Client: My target is an MmcQ/YjbR family DNA-binding protein from Eubacteriales, or possibly one domain of it.

Its sequence is: MIRGSEDTAERYKQDIFKYAKQKYGAEPDYPWVKSPESAVLRHKDNAKWFALLMTVAKTSLGLNNSEIVNIINLKCDPVLIGSLIKEKGYFPAYHMNKEHWITVLLDGSVSIDELYNLIDLSYDLSK

My starting design, a 64-residue minibinder, is: MPPPGSPAAVERRVREGERRLIAAVERLRRRGERVTALEIYLLAIKIDPEQAEEIFAQVQSRYF

Predicted starting complex, target first:
Amino acid sequence: MIRGSEDTAERYKQDIFKYAKQKYGAEPDYPWVKSPESAVLRHKDNAKWFALLMTVAKTSLGLNNSEIVNIINLKCDPVLIGSLIKEKGYFPAYHMNKEHWITVLLDGSVSIDELYNLIDLSYDLSK
Amino acid sequence: MPPPGSPAAVERRVREGERRLIAAVERLRRRGERVTALEIYLLAIKIDPEQAEEIFAQVQSRYF
Repeated sequence: MIRGSEDTAERYKQDIFKYAKQKYGAEPDYPWVKSPESAVLRHKDNAKWFALLMTVAKTSLGLNNSEIVNIINLKCDPVLIGSLIKEKGYFPAYHMNKEHWITVLLDGSVSIDELYNLIDLSYDLSK
Repeated sequence: MPPPGSPAAVERRVREGERRLIAAVERLRRRGERVTALEIYLLAIKIDPEQAEEIFAQVQSRYF
């Protein structure tokens, strides 16, 4: 059974991959055998990461809910992180350095246009 | 008037950017538009790309 946010997350993931390919020539790669759906987007020329798409339990984001959700981790200016984590759909980075990365839900709470802007900022910061 | 790039000139640019950013955000809010932290940050970049981080830092507590 697909949970209500899973269809949204799949559409968002496809839109994000299309955007990254069209704008940056970036294709997802899947470096973890034990987590085969976790996808990394890298700069073509130096392989530095600018995005990590994965699933996580909401409890790992500090919520009282065991629902598994799709997230994207993006590099982000520390001053912007401090403001974003007060808004719906944003969390201190899961898995990545919390000073320089932010976690964003792919459930529709953050618009796809906002995500494109965040991806562009992450790409520029990770060069 | 202080020399360009001096601490006093930078401080003046940041205060002017802060005033411009607040005005832009309030204009959007009066129209009923949603203004997120990201949109405020992007406006700061439009106003003064060199000072955007500091301008945003000065304004963020007003809205968050």

What is the site like?

Consultant: It is mostly helical. The target offers hydrophobic side chains such as Val79, Leu80, Leu118 and Leu121, alongside polar Ser83 and Asn117 and acidic Asp77, Glu87 and Glu114. The binder meets them with its second and third helices. Every structure and binding outcome here is computed rather than measured. Each mutant is compared with the template, meaning the best design so far.

Client: How does Tyr41Phe compare with the starting template?

Consultant: The binder's Tyr41, on helix 2, lies against the target's Asp77, Leu80 and Leu121 and hydrogen-bonds to Asp77. The mutant probably matches the template, so tyrosine stays. Phenylalanine keeps the packing without the hydrogen bond, suggesting that the hydroxyl adds little.

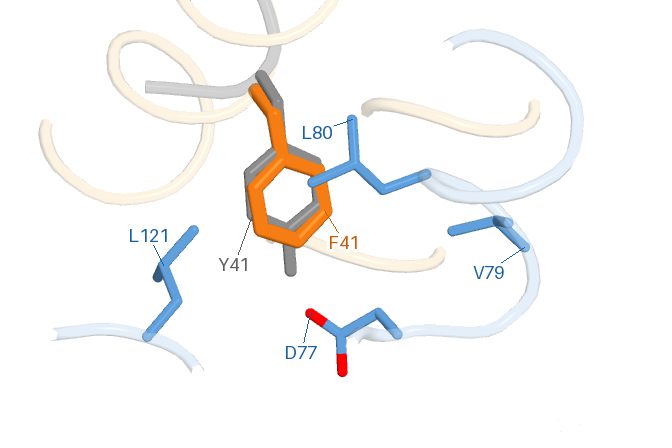
Tyr41Phe, with the old side chain in gray, the new one in orange, and target residues Asp77, Val79, Leu80 and Leu121 in blue. Throughout, dashed lines are the polar contacts of just the one model drawn; some don't hold up in repeat predictions, and the text doesn't count them.

Client: What happens to binding when Tyr41Ser replaces that same ring?

Consultant: Predicted binding falls sharply. The mutant has no reliable placement on the target, so its contacts are unknown. Serine is presumably too small and polar to cover the target's leucines.

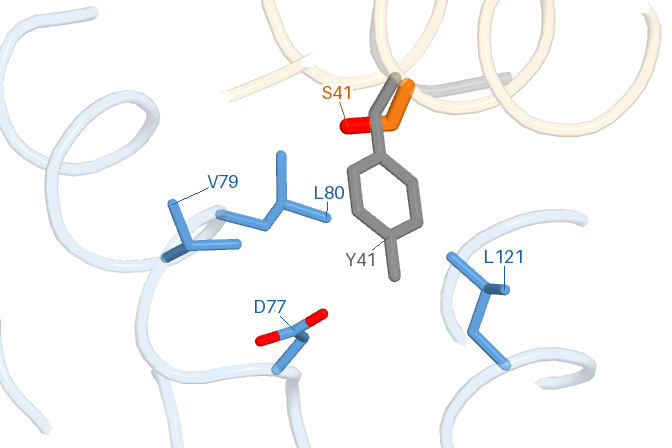
Tyr41Ser overlaid on the template's pose, with target residues Asp77, Val79, Leu80 and Leu121.

Client: Is Tyr41Leu predicted to strengthen or weaken binding?

Consultant: It is predicted to weaken it greatly, again without a dependable bound structure. Hydrophobicity alone seems insufficient here: the patch probably needs the reach and flat face of an aromatic ring.

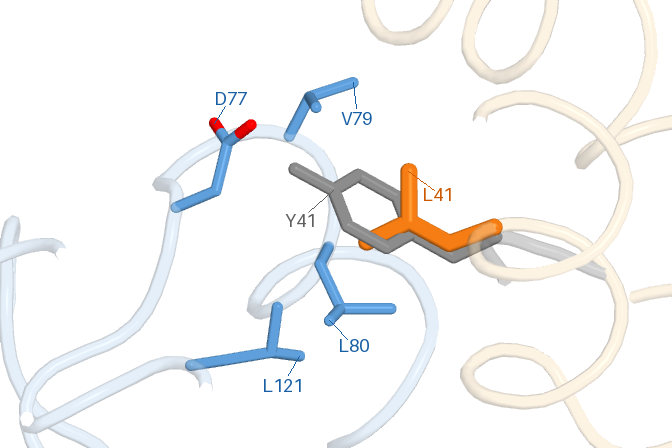
Tyr41Leu overlaid on the template's pose, with target residues Asp77, Val79, Leu80 and Leu121.

Client: How does Leu38Met fare against the template?

Consultant: The binder's Leu38, also on helix 2, rests against the target's Glu114 and Leu118. The mutant probably underperforms the template. Its position on the target is uncertain, but flexible methionine may fill this spot less snugly than branched leucine.

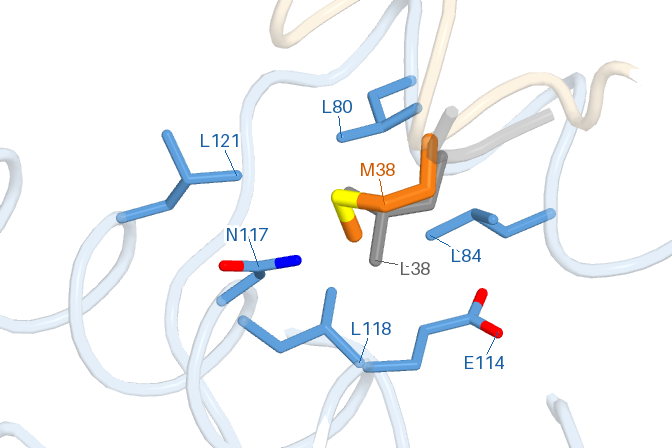
Leu38Met among target residues including Leu80, Leu84, Glu114 and Leu118.

Client: What does Leu38His, at the same position, do to binding?

Consultant: Binding is expected to go down, so leucine stays. No trustworthy arrangement emerges for this mutant either. A polar ring is plausibly a poor partner for the target's Leu118.

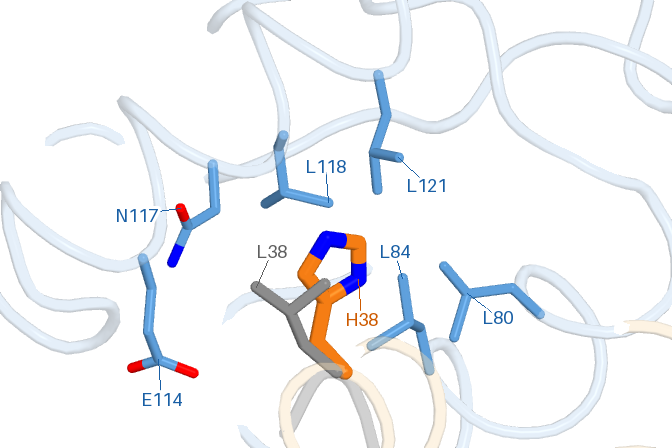
Leu38His overlaid on the template's pose, with target residues including Leu84, Glu114 and Leu118.

Client: Should Phe64Gln strengthen or weaken binding?

Consultant: Phe64, in the loop that ends the binder, only grazes the target's Ser83, Lys86 and Glu87. The replacement is predicted to strengthen binding, and this mutant becomes the template. Gln64 just brushes Lys86, while the binder's Gln60 switches from hydrogen bonding with Ser83 to packing against it. A polar side chain may suit this charged edge better than a largely unburied hydrophobic ring.

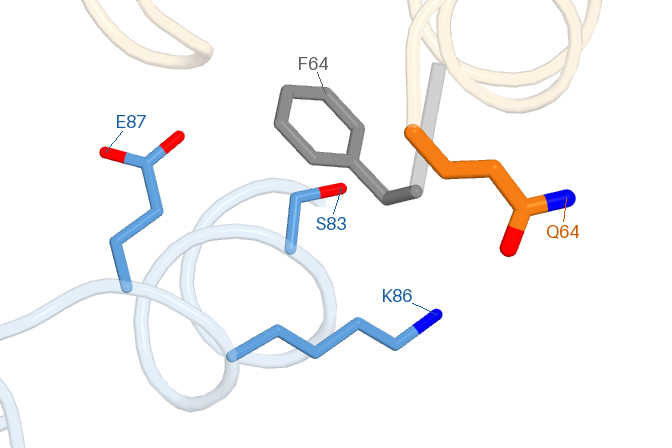
Phe64Gln beside target residues Ser83, Lys86 and Glu87.

Client: How does Gln64Tyr compare, replacing the glutamine that brushes the target's Lys86?

Consultant: It probably underperforms the template, which keeps glutamine. Tyrosine skims the target's Lys86 and Glu87, and the binder's Gln60 reverts to hydrogen bonding with Ser83. Like phenylalanine, it seems to find too little surface to bury its ring against.

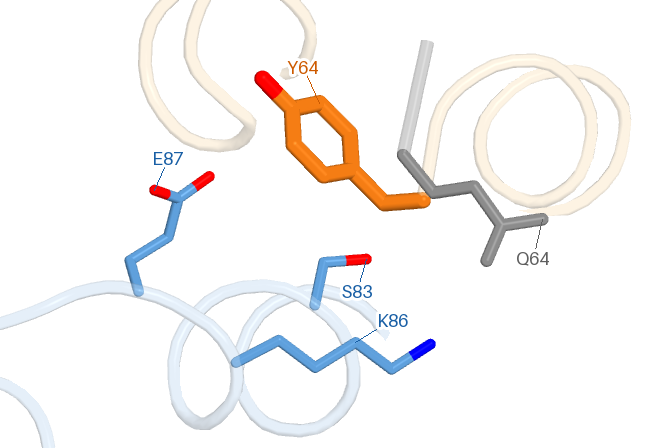
Gln64Tyr beside target residues Ser83, Lys86 and Glu87.

Client: What happens to binding with Glu53Phe?

Consultant: The binder's Glu53, on helix 3, touches the target's Val79 and Asp77, bringing like charges close together. Predicted binding drops steeply with the replacement, and no convincing complex emerges. Any relief from charge repulsion is apparently outweighed, perhaps because a bulky ring fits badly beside Asp77.

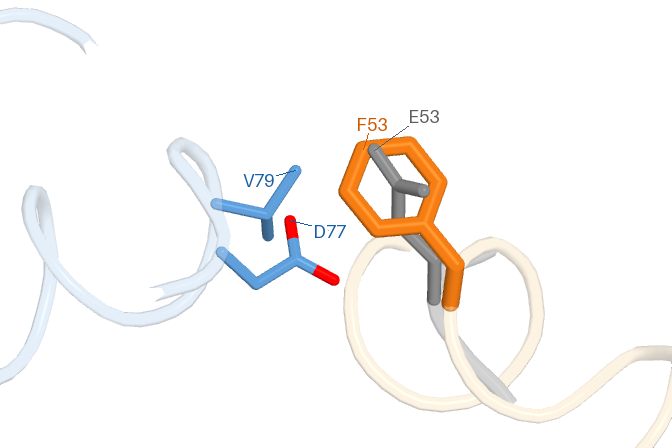
Glu53Phe with target residues Asp77 and Val79.

Client: Is Gln60Val expected to tighten or loosen binding?

Consultant: Gln60, on the binder's helix 3, leans on the target's Ser83. The replacement is predicted to tighten binding and is carried forward. Valine keeps that contact, the binder's Gln64 gains a hydrogen bond to the Ser83 backbone, and its Glu53 loses touch with the target's Val79. A compact side chain may let the end of the binder settle closer.

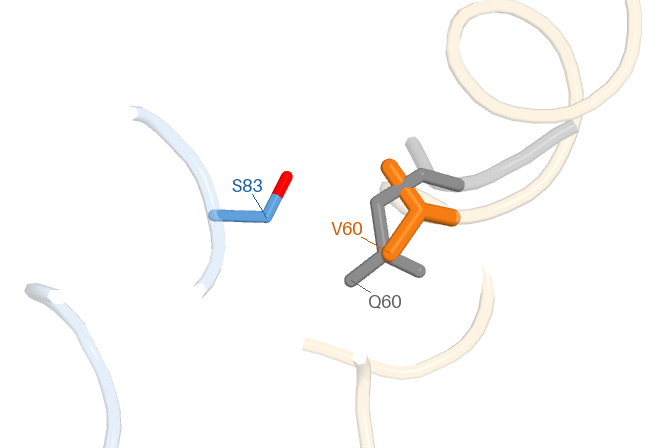
Gln60Val with target residue Ser83.

Client: How does Glu53Leu measure up to this template?

Consultant: The binder's Glu53 still sits against the target's similarly charged Asp77. The mutant probably falls short of the template. Leucine also touches Asp77, but the binder's Tyr41 loses both its hydrogen bond and its packing with that residue. Both hydrophobic replacements at 53 rank lower, so a polar side chain may be more compatible with the aspartate's surroundings.

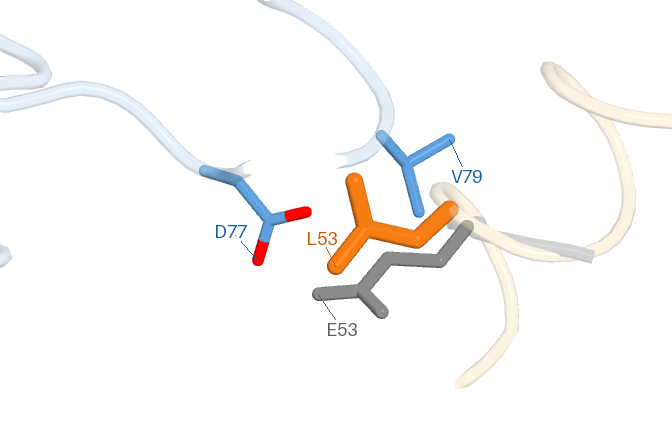
Glu53Leu with target residues Asp77 and Val79.

Client: What becomes of binding with Leu42Gln?

Consultant: Leu42, on the binder's helix 2, presses against the target's Asn117. Modelled binding goes far down in the mutant, even though glutamine keeps that contact and adds a hydrogen bond to Asn117. The bond may not repay the cost of stripping water from an amide and giving up hydrophobic surface.

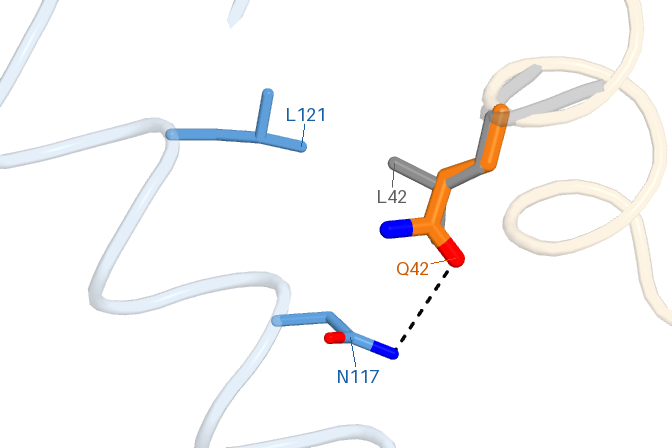
Leu42Gln with target residues Asn117 and Leu121.

Client: Would Ile45Trp strengthen or weaken binding?

Consultant: Ile45, further along the same binder helix, makes only glancing contact with the target's Leu121. The replacement is predicted to weaken binding. Despite its size, tryptophan finds no lasting contact with the target, so it probably adds bulk without useful packing.

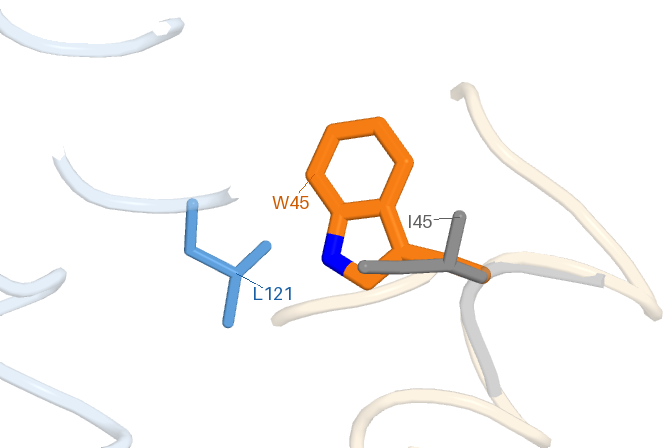
Ile45Trp with target residue Leu121.

Client: How does Glu54Arg compare with the template?

Consultant: Glu54, on the binder's helix 3, has no consistent contact with the target. The mutant probably outperforms the template, and takes its place. Arginine has no such contact either, so direct interactions do not explain the gain. Trading a negative charge for a positive one might favor approach to an acidic site.

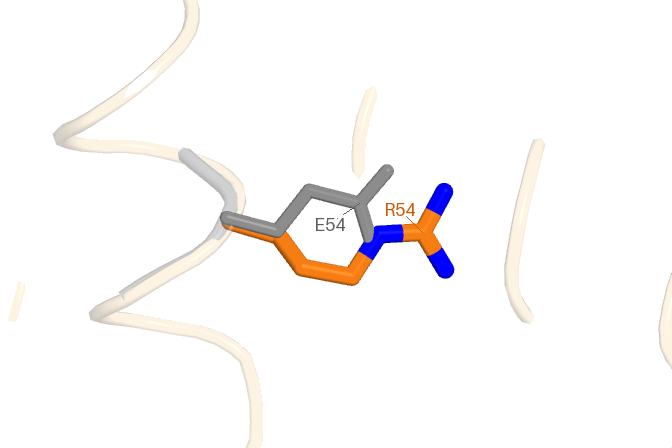
Glu54Arg, with no target residue near enough to be drawn.

Client: What happens to binding with Tyr41Trp?

Consultant: The binder's Tyr41 still covers the target's Asp77, Leu80 and Leu121 and hydrogen-bonds to Asp77. Predicted binding stays about level, and tyrosine is retained. Tryptophan covers the same residues without that bond, while the binder's Val60 loses contact with the target's Ser83. This supports the idea that an aromatic face is what matters at 41.

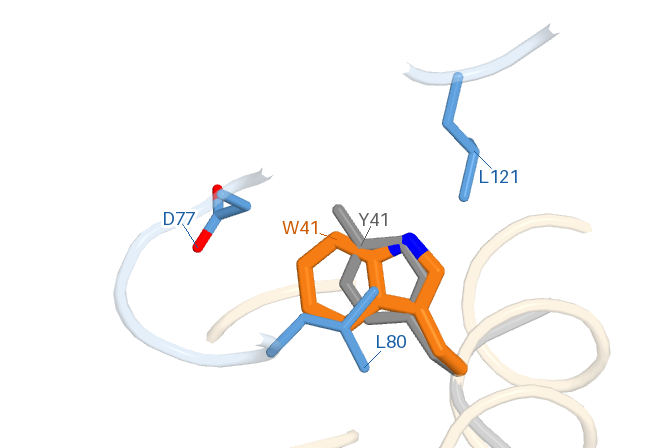
Tyr41Trp with target residues Asp77, Leu80 and Leu121.

Client: Is Phe56Met predicted to strengthen or weaken binding?

Consultant: Phe56, on the binder's helix 3, spans the target's Val79, Leu80 and Ser83. The replacement is predicted to weaken binding severely. Methionine reaches only Leu80, suggesting that it takes the breadth of the ring to cover this part of the target helix.

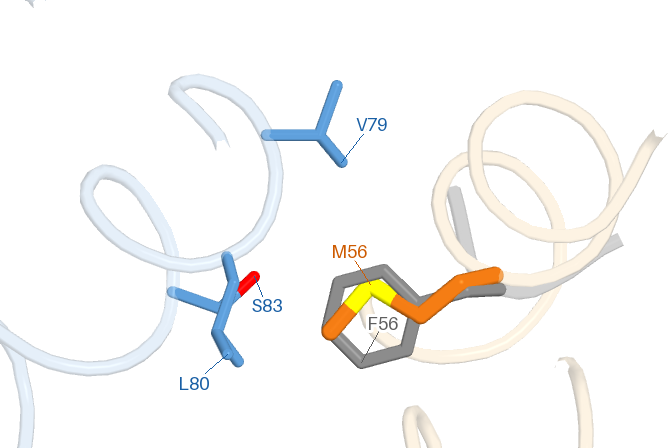
Phe56Met with target residues Val79, Leu80 and Ser83.

Client: How does Ala57Gln fare against the template?

Consultant: Ala57, on the same binder helix, scarcely reaches the target's Val79. The mutant probably matches the template, so alanine stays. The new glutamine rests on Val79, and the binder's Gln64 settles against the target's Lys86, but these peripheral contacts seem to add little.

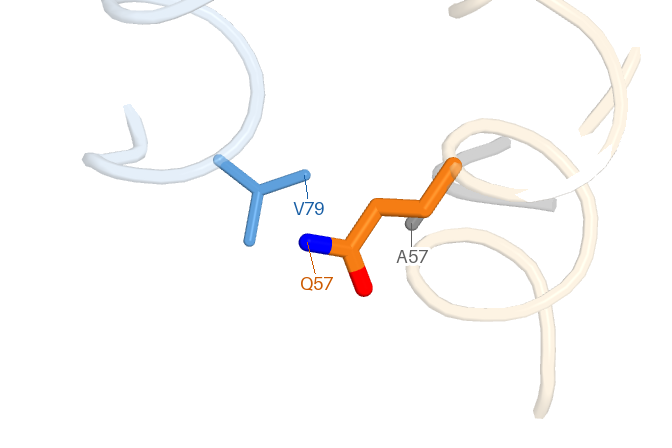
Ala57Gln with target residue Val79.

Client: Which design ranks highest overall?

Consultant: The one carrying Glu54Arg+Gln60Val+Phe64Gln. It is predicted to bind far better than the start, with a confidently modelled interface.

Its sequence is: MPPPGSPAAVERRVREGERRLIAAVERLRRRGERVTALEIYLLAIKIDPEQAERIFAQVVSRYQ

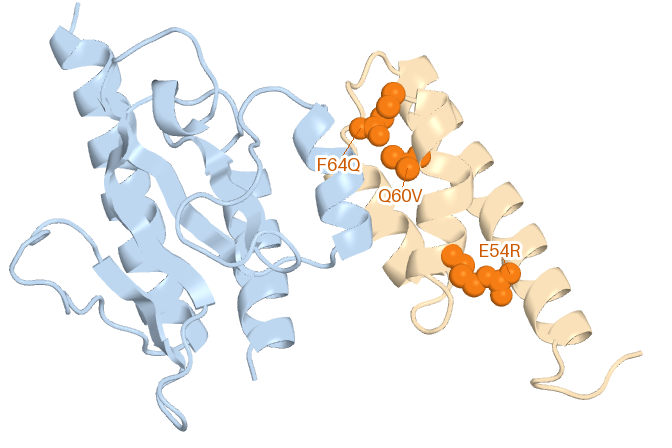
The whole final complex, with the target in pale blue, the binder in pale orange, and side chains that differ from the start as orange spheres.

Client: What does this target want from a binder?

Consultant: The predictions favor aromatic rings at binder positions 41 and 56, both meeting the target's Leu80. Tyrosine, phenylalanine and tryptophan all serve at 41, and phenylalanine is preferred at 56. Leucine is favored at binder position 38, against the target's Glu114 and Leu118, and at 42, against its Asn117 and Leu121. The binder's Ala37 also makes a backbone hydrogen bond to the target's Glu87, though no mutant tests its importance.

Around that core, the predictions favor compact valine at binder position 60 and polar glutamine at 64, both beside the target's Ser83, plus arginine at 54, outside direct contact. They disfavor losing the ring at 41 or 56, methionine or histidine at 38, glutamine at 42, tryptophan at 45 and aromatics at 64. They also disfavor hydrophobic replacements for the binder's Glu53, despite the like charge next to it.